Nanobody variants against the nitrite reductase small subunit NirD

A lysine on a β-strand of the bacterial nitrite reductase small subunit NirD marked the site examined here, offering a backbone available for pairing and a positive charge among hydrophobic residues and glutamates.

Target sequence: MPDPTSSNLWTVIGEPEEFTSDLGVCIKIEEEQIAVFKLSGDKEWYATQNLCPHDKRMVLSRGLTGDLKGEPKITCPLHKRSFSLNTGKCLTDSETSCLKTYPVKEEDGKLLIQFS

Starting nanobody sequence: QVQLQESGGGLVQPGGSLRLSCAASGFTIEDYLMPWVRQAPGEGREWVSSIRQSRGKTYYADSVKGRFTIARDNVKNTLYLLMDSLKSDDTAVYYCARYYVGPDTDGPPPSSWGQGTQVTVSS

The two are predicted to dock like this:
């Protein structure tokens, strides 16, 4: 008999208004450092690893958000590599590794992120 | 050395109450986001409640809202989870943790977890 389980770790990290400016915010949990973004165009939330895989620096939270033909993206501030916020794929060259992405949602005035 | 030590778990009947404690050392709990997370046998981890750094705003999962209260004592450097109206679905190991949420820096300390305390609700 299958066991009906809800097995995910959604954690409240704050309220949406704390992230309405373009301030860089990161979350450290265990060995992960996570950047959180709100895009003005689609008004959706996104989260990725903070490490830029090209520069090996924890800087993506300070990058420039935007879109490419409707695909939400983040541009690293150092050498301008851009990544899809949906998939983590590098959009500016084929040799740069993908970003890890994390589910994030706004629910009942709270911002939640899923770590595992 | 950062440490978190949970205590206060035990066996209780449905409708009963418990107070969990999380004694912290090596850091100031007021400076961090502090959640309680639980894990039932054979299930993944479930976020229960959080208290935010500094201002201390609290958040609750829908499954516990109105029954559980998160609190902290900054003098004792201790986090609490006051659990009322306990149900069998609340049976789990309960963990406290320390999360960093804030400015992007190279130096924030890593997150930490306690060892957990067992809560068992059975008739």
């Amino acid at each position: 008999m299958p066991d009906p389980t809800s097995s995910n770790l959604w954690t409240v990290i704050g309220e949406p208004e704390e992230f309405t400016s373009d301030l860089g915010v990161c979350i450290k949990i265990e060995e992960e450092q996570i950047a959180v973004f709100k895009l003005s165009g689609d008004k959706e939330w996104y989260a990725t690893q903070n490490l830029c895989p090209h520069d090996k620096r924890m800087v993506l939270s300070r990058g420039l958000t935007g879109d490419l033909k409707g695909e939400p993206k983040i541009t690293c501030p150092l050498h301008k590599r851009s990544f899809s916020l949906n998939t983590g794929k590098c959009l500016t060259d084929s040799e740069t590794s993908c970003l890890k992405t994390y589910p994030v949602k706004e629910e009942d005035g709270k911002l939640l992120i899923q770590f595992s | 050395q950062v440490q978190l030590q949970e205590s206060g778990g035990g066996l209780v009947q449905p409708g009963g109450s418990l107070r969990l404690s999380c004694a912290a050392s090596g850091f100031t709990i007021e400076d961090y986001l502090m959640p309680w997370v639980r894990q039932a046998p054979g299930e993944g981890r479930e976020w229960v409640s959080s208290i935010r750094q500094s201002r201390g705003k609290t958040y609750y999962a829908d499954s516990v809202k109105g029954r559980f209260t998160i609190a902290r004592d900054n003098v004792k450097n201790t986090l609490y989870l006051l659990m009322d109206s306990l149900k069998s679905d609340d049976t789990a190991v309960y963990y406290c943790a320390r999360y960093y949420v804030g400015p992007d820096t190279d130096g924030p300390p890593p997150s930490s977890w306690g060892q957990g305390t067992q809560v068992t609700v059975s008739s």

All structures were modelled, and every statement about binding was predicted from those models rather than measured. Residues were numbered sequentially along each chain, without an antibody numbering scheme.

In the starting model, Tyr100 and Gly102 of the nanobody's CDR3 made backbone hydrogen bonds with target Lys28 and Cys26, while binder Tyr99 lay against target Thr11, Ile29 and Phe115. In CDR2, Arg52 and Lys57 formed salt bridges with target Glu18 and Glu15, and framework residues covered target Leu9, Thr11 and Val12. Each mutant was compared with its parent sequence, the best design up to that point. All substitutions were in the nanobody.

(1) S50Y/Y100D was predicted to be strongly deleterious. Binder Ser50 had grazed target Thr11 and Val12, and binder Tyr100 had rested against target Lys28. The mutant could not be placed reliably, so crowding by the new tyrosine and loss of packing at position 100 remained only possible causes.

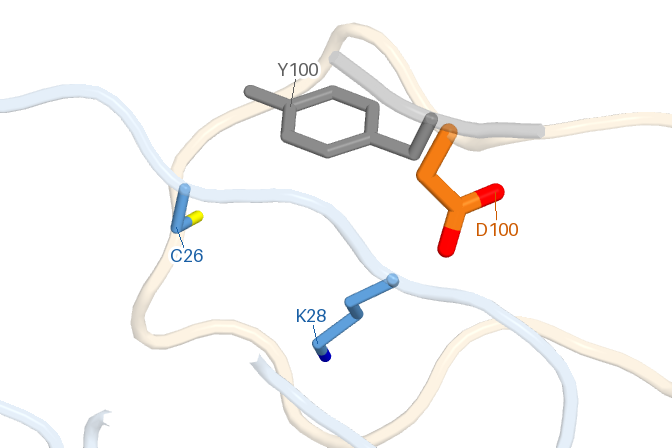
Y100D overlaid on the parent pose near target Cys26 and Lys28, with the old side chain gray, the new one orange and target residues blue. Dashes in these pictures mark polar contacts in a single prediction; the text goes by what most predictions agree on, which may be fewer bonds.

(2) With Y100F/S111R, the modelled interface deteriorated sharply. Phenylalanine retained the ring that had met target Lys28, whereas arginine replaced a small serine that had touched target Ile29 and hydrogen-bonded to the Glu30 backbone. The arginine seemed the more disruptive change, but it was not tested alone and no dependable pose emerged.

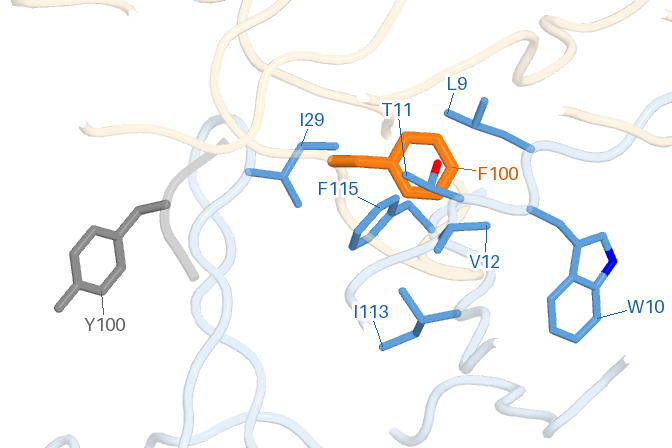
Y100F overlaid on the parent pose, with target Leu9, Thr11, Ile29 and Phe115.

(3) Y59G/D106N/G107E was expected to be a weaker binder. Glycine removed the ring that had covered target Val12, Glu15 and Lys110, while binder Asp106 and Gly107 had only skimmed target Met58 and Lys28. Lost packing at position 59 was a plausible cause, although the mutant's placement was uncertain.

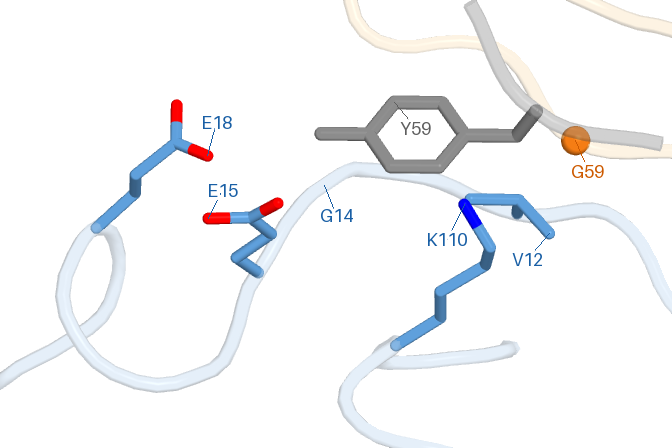
Y59G with target Val12, Glu15 and Lys110.

(4) L33V/Y99P/G102T was inferior by the score. The substitutions affected residues that had contacted target Ile13, the patch around Ile29, and the Cys26 backbone, respectively. Proline and threonine both restrict backbone geometry and may have distorted CDR3, but no trustworthy pose was available to confirm this.

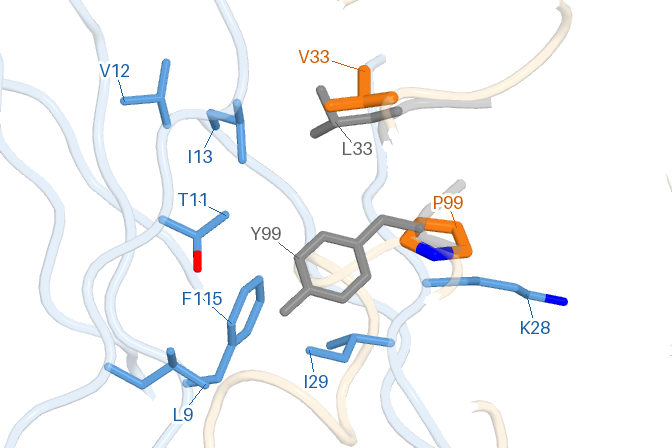
L33V/Y99P overlaid on the parent pose, with target Thr11, Ile13, Ile29 and Phe115.

(5) R52Y/Y59L/Y99D was computed to be highly unfavorable. It removed the arginine paired with target Glu18, took away the ring over target Val12, and put a carboxylate where tyrosine had met target Ile29 and Phe115. The binding mode was unresolved, though burying a charge against those hydrophobic residues would probably be costly.

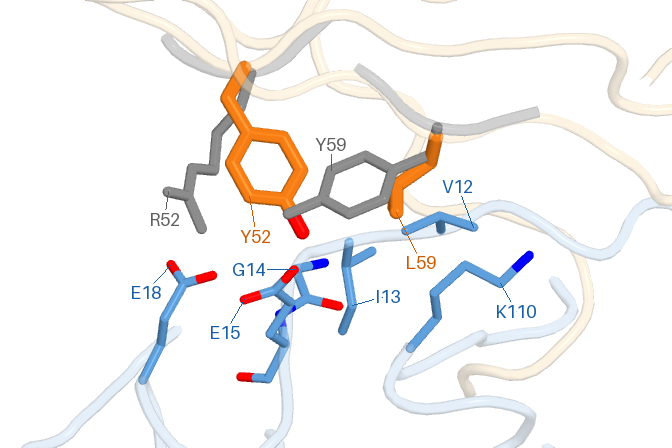
R52Y/Y59L overlaid on the parent pose, with target Val12, Glu15, Glu18 and Lys110.

(6) Y59F/Y99I was expected to be a much stronger binder and replaced the starting design as the parent sequence. Binder Phe59 kept the contacts with target Val12, Glu15 and Lys110 without a hydroxyl. Binder Ile99 gave up target Thr11 but retained Ile29 and Phe115, and a hydrogen bond from binder Asp104 to target Ser61 disappeared. Fully nonpolar side chains may have suited these patches better, although the two contributions could not be separated.

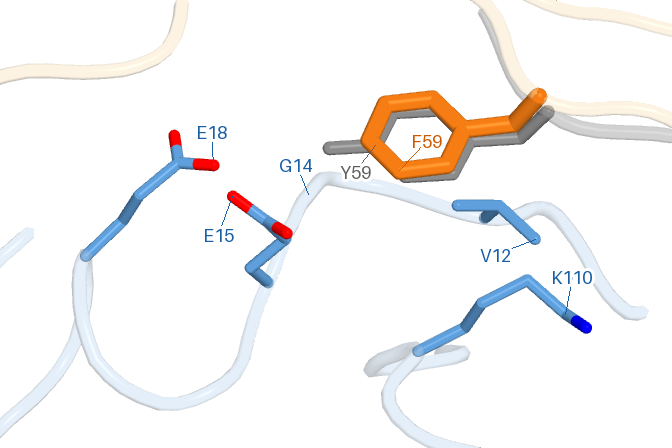
Y59F with target Val12, Gly14, Glu15 and Lys110.

(7) R52I/Y100K/T105D was predicted to be neutral and was not carried forward. Binder Ile52 touched target Gly14 in place of the salt bridge to Glu18, and binder Lys100 preserved both the backbone bond and the packing with target Lys28. Binder Asp105 gained a salt bridge to that lysine and a backbone hydrogen bond to target Gln33, while binder Ile99 lost target Phe115. Gains and losses apparently cancelled.

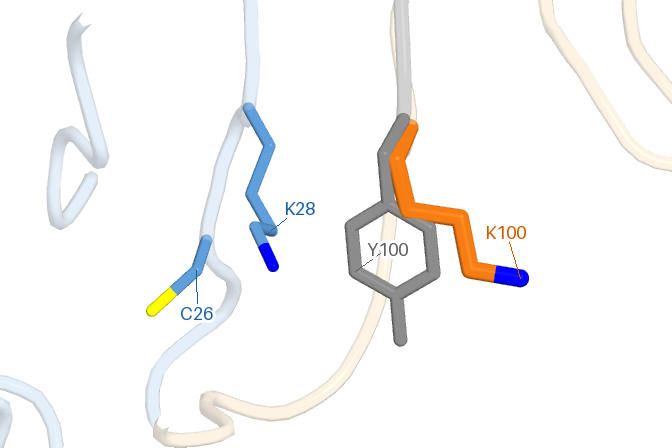
Y100K with target Cys26 and Lys28.

(8) K57I/P103L/D104L was far inferior by the score. Binder Lys57 and Asp104 had formed salt bridges with target Glu15 and Arg62, whereas binder Pro103 had scarcely reached target Gly24. Losing both charge pairs along with a loop-stiffening proline may have been responsible, but the complex was not modelled with confidence.

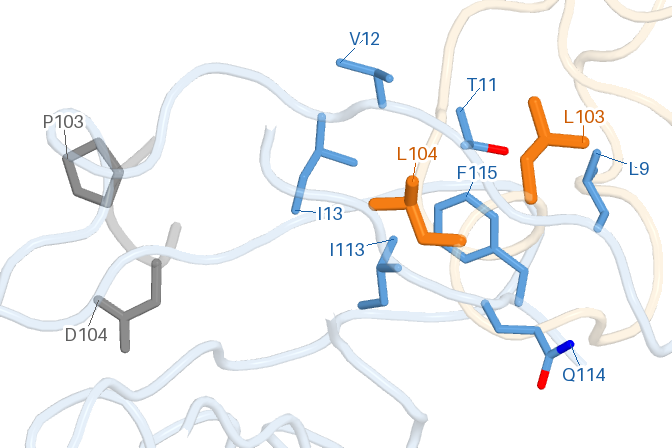
P103L/D104L overlaid on the parent pose, with target Leu9, Thr11, Ile13 and Phe115.

(9) P35E/G102Y was expected to be a much weaker binder. Binder Pro35 had lain just within reach of target Thr11, and binder Gly102 had bonded to the backbone of target Cys26. No reliable pose was obtained; a ring may not have fitted so close to the strand, or the new charge may have been poorly accommodated.

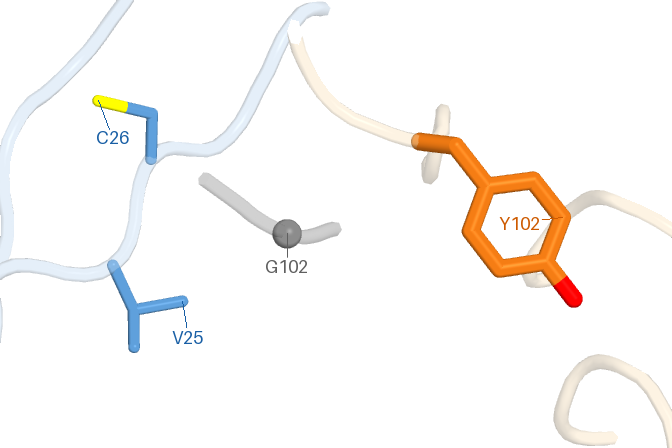
G102Y overlaid on the parent pose, with target Val25 and Cys26.

(10) R98K/I99L/P108Q was computed to be unfavorable. Binder Leu99 still met target Ile29 and Phe115, binder Lys98 stayed peripheral, and binder Gln108 now leaned on target Lys28. Elsewhere, binder Asp104 regained its bond to target Ser61, and binder Lys65 approached the like-charged target Lys110. That repulsion or leucine's different branching may have mattered, but the contacts gave no clear explanation.

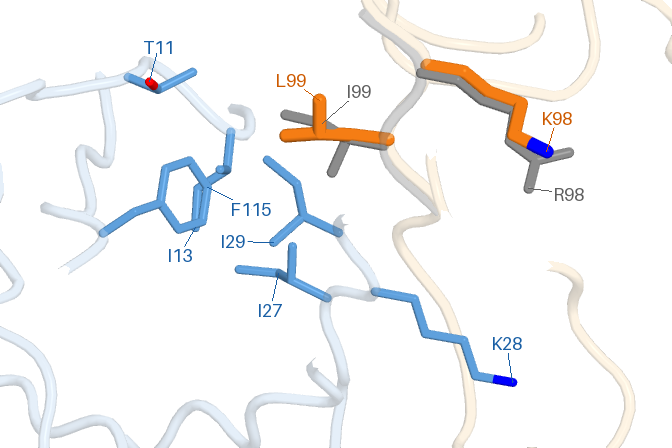
R98K/I99L with target Lys28, Ile29 and Phe115.

(11) On introduction of G102F/T105H/D106S, the modelled interface deteriorated severely. Binder Thr105 and Asp106 had made only glancing contact around target Lys28, whereas binder Gly102 had paired with target Cys26. Suspicion therefore fell on the bulk added at position 102, though the mutant's pose was uncertain.

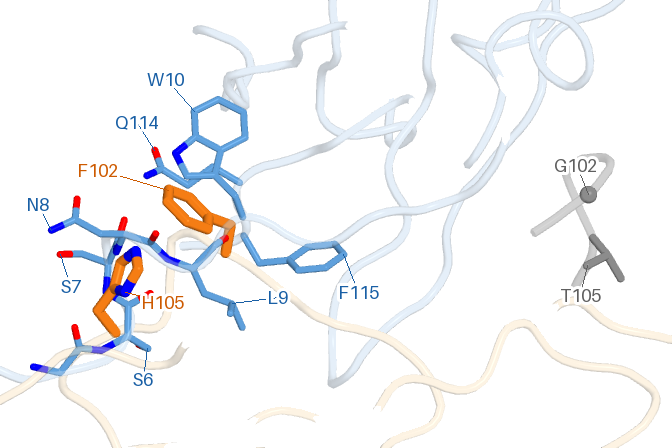
G102F/T105H overlaid on the parent pose, with target Asn8, Leu9, Trp10 and Phe115.

(12) F59W/Y100R/V101T was predicted to be strongly deleterious. Binder Trp59 kept the same partners. Binder Arg100 retained the backbone bond to target Lys28 but set a positive charge beside it in place of packing, and binder residue 101 shifted from target Phe19 to Val25. New contacts from binder Pro103 and Asp104 accompanied lost packing on target Glu18 and Phe115 and a lost hydrogen bond to target Glu30. Because lysine at position 100 had been tolerated in mutant 7, charge alone seemed an insufficient explanation.

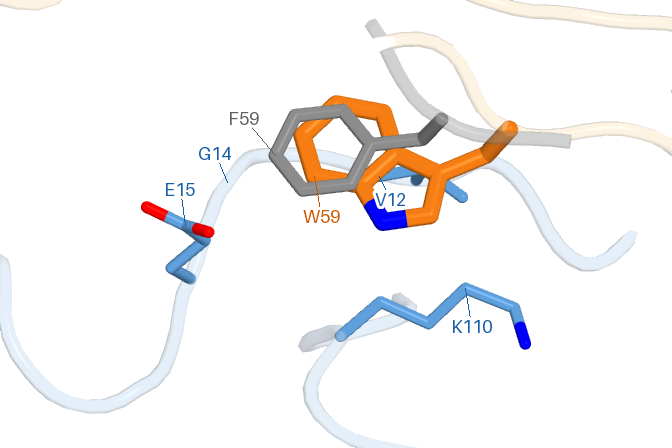
F59W with target Val12, Glu15 and Lys110.

(13) I99Y/G102K was far inferior by the score. It restored the starting tyrosine opposite target Ile29 and Phe115 and added a long, charged side chain where glycine had paired with target Cys26. Either could have contributed, and the model did not settle on a credible pose.

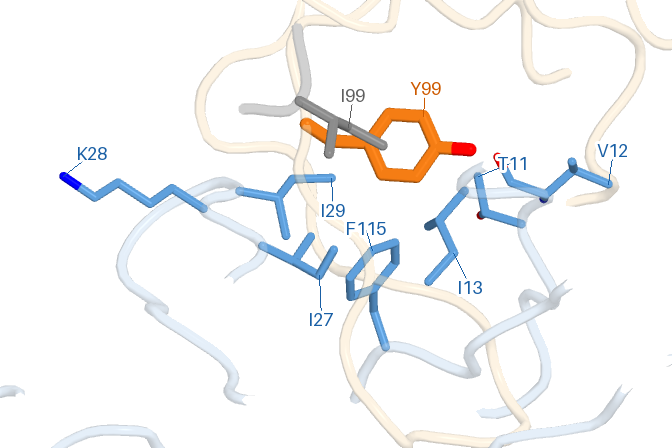
I99Y overlaid on the parent pose, with target Thr11, Ile29 and Phe115.

(14) F59L/G102Y/D106Y was computed to be highly unfavorable. The ring over target Val12, Glu15 and Lys110 was removed, and tyrosines replaced smaller residues near target Cys26 and Lys28. The new contacts could not be assigned, but the result resembled that of mutant 9, which also carried G102Y.

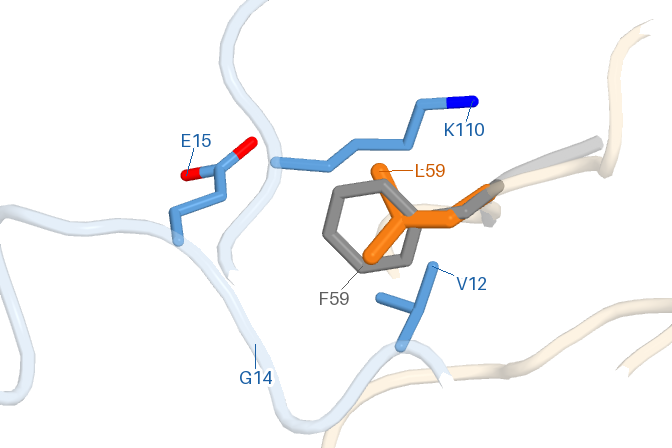
F59L with target Val12, Glu15 and Lys110.

(15) S50Y/Y100L was expected to be a far weaker binder. The nanobody adopted a different pose, in which its Tyr50 met target Thr87 and its Leu100 had no consistent partner, losing the backbone bond to target Lys28. Together with mutant 1, this suggested little room at position 50, although both mutants also altered Tyr100.

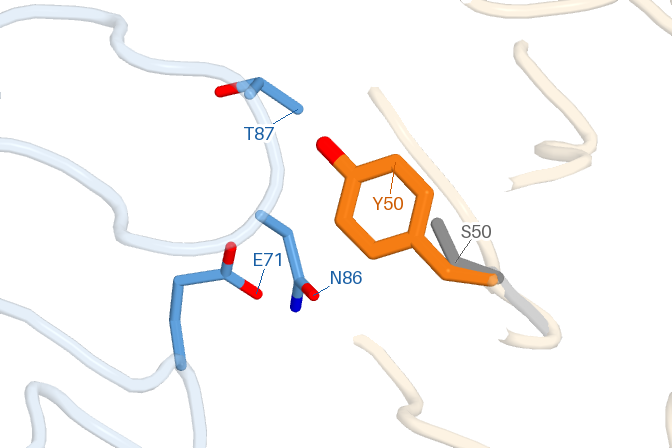
S50Y with the parent binder overlaid on the new pose, near target Glu71, Asn86 and Thr87.

(16) With G102L/P110K, the modelled interface deteriorated greatly. Leucine replaced the glycine paired with target Cys26, and lysine replaced a proline that had brushed target Lys28 and Glu30. Crowding at the strand or a change in loop shape was conceivable, but the mutant's position remained ill defined.

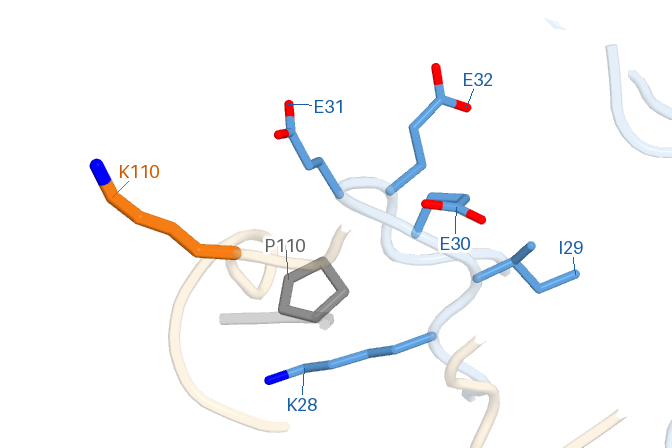
P110K with target Lys28, Ile29, Glu30 and Glu31.

(17) R52K/I99D was predicted to be severely deleterious. Lysine conserved the charge that had paired with target Glu18, whereas aspartate replaced a hydrophobic contact with target Ile29 and Phe115. As in mutant 5, no reliable pose emerged, and the carboxylate at position 99 was the likelier cause.

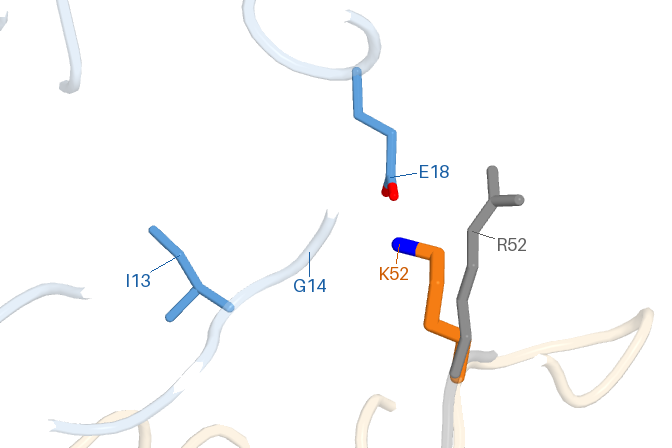
R52K overlaid on the parent pose, with target Ile13, Gly14 and Glu18.

(18) D104A/T105E/P109L was superior by the score and was retained. Binder Ala104 gave up the salt bridge to target Arg62, but binder Glu105 formed one with target Lys28 and made a backbone hydrogen bond to target Gln33. Binder Leu109, replacing a proline with no stable contact, lay against target Lys28 and Ile29 and paired with the Glu30 backbone. A hydrogen bond to target Glu30 also passed from binder Trp113 to Ser112. Fuller engagement of the strand probably outweighed the lost charge pair, though no substitution was isolated.

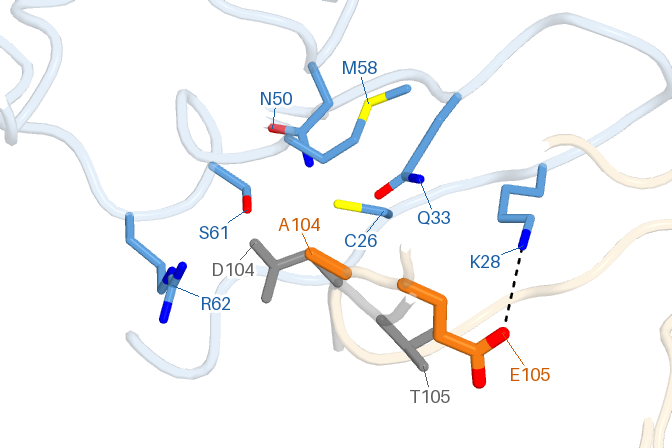
D104A/T105E with target Lys28, Gln33, Ser61 and Arg62.

The best design of the series was mutant 18, which carried Y59F/Y99I/D104A/T105E/P109L. Its interface was modelled with confidence, and it was expected to be a much stronger binder than the starting nanobody.

Final sequence: QVQLQESGGGLVQPGGSLRLSCAASGFTIEDYLMPWVRQAPGEGREWVSSIRQSRGKTFYADSVKGRFTIARDNVKNTLYLLMDSLKSDDTAVYYCARIYVGPAEDGPLPSSWGQGTQVTVSS

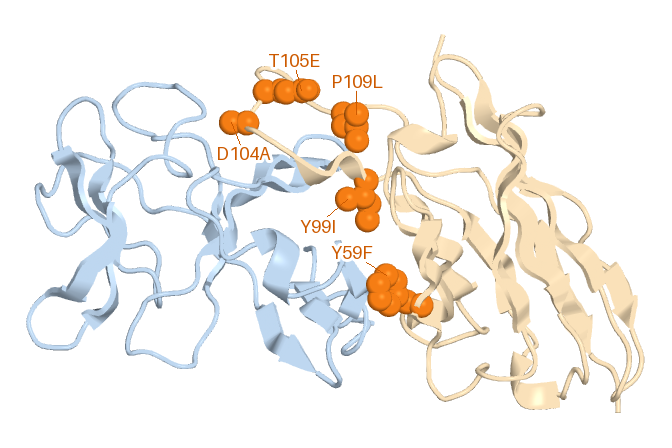
The final complex, with the target pale blue, the binder pale orange and side chains differing from the start as orange spheres.

Overall, the predictions favored a CDR3 that followed the target backbone from Cys26 to Glu30, hydrogen-bonding through binder positions 100, 102 and 109. Target Lys28 was central, receiving packing from binder Tyr100 and Leu109 and a salt bridge from an acidic residue at 105. Nonpolar side chains were favored at two patches: isoleucine at binder position 99 against target Ile29 and Phe115, and phenylalanine at binder position 59 over target Val12. In the best design, binder Arg52 and Lys57 complemented target Glu15 and Glu18, and framework residues covered target Leu9, Thr11 and Val12, while the salt bridge from binder position 104 was dispensable.

The predictions disfavored every mutant that replaced binder Gly102, placed aspartate or proline at 99, put tyrosine at 50, or removed the aromatic ring at 59. Because substitutions were always made in groups, these preferences were inferred from patterns across the series.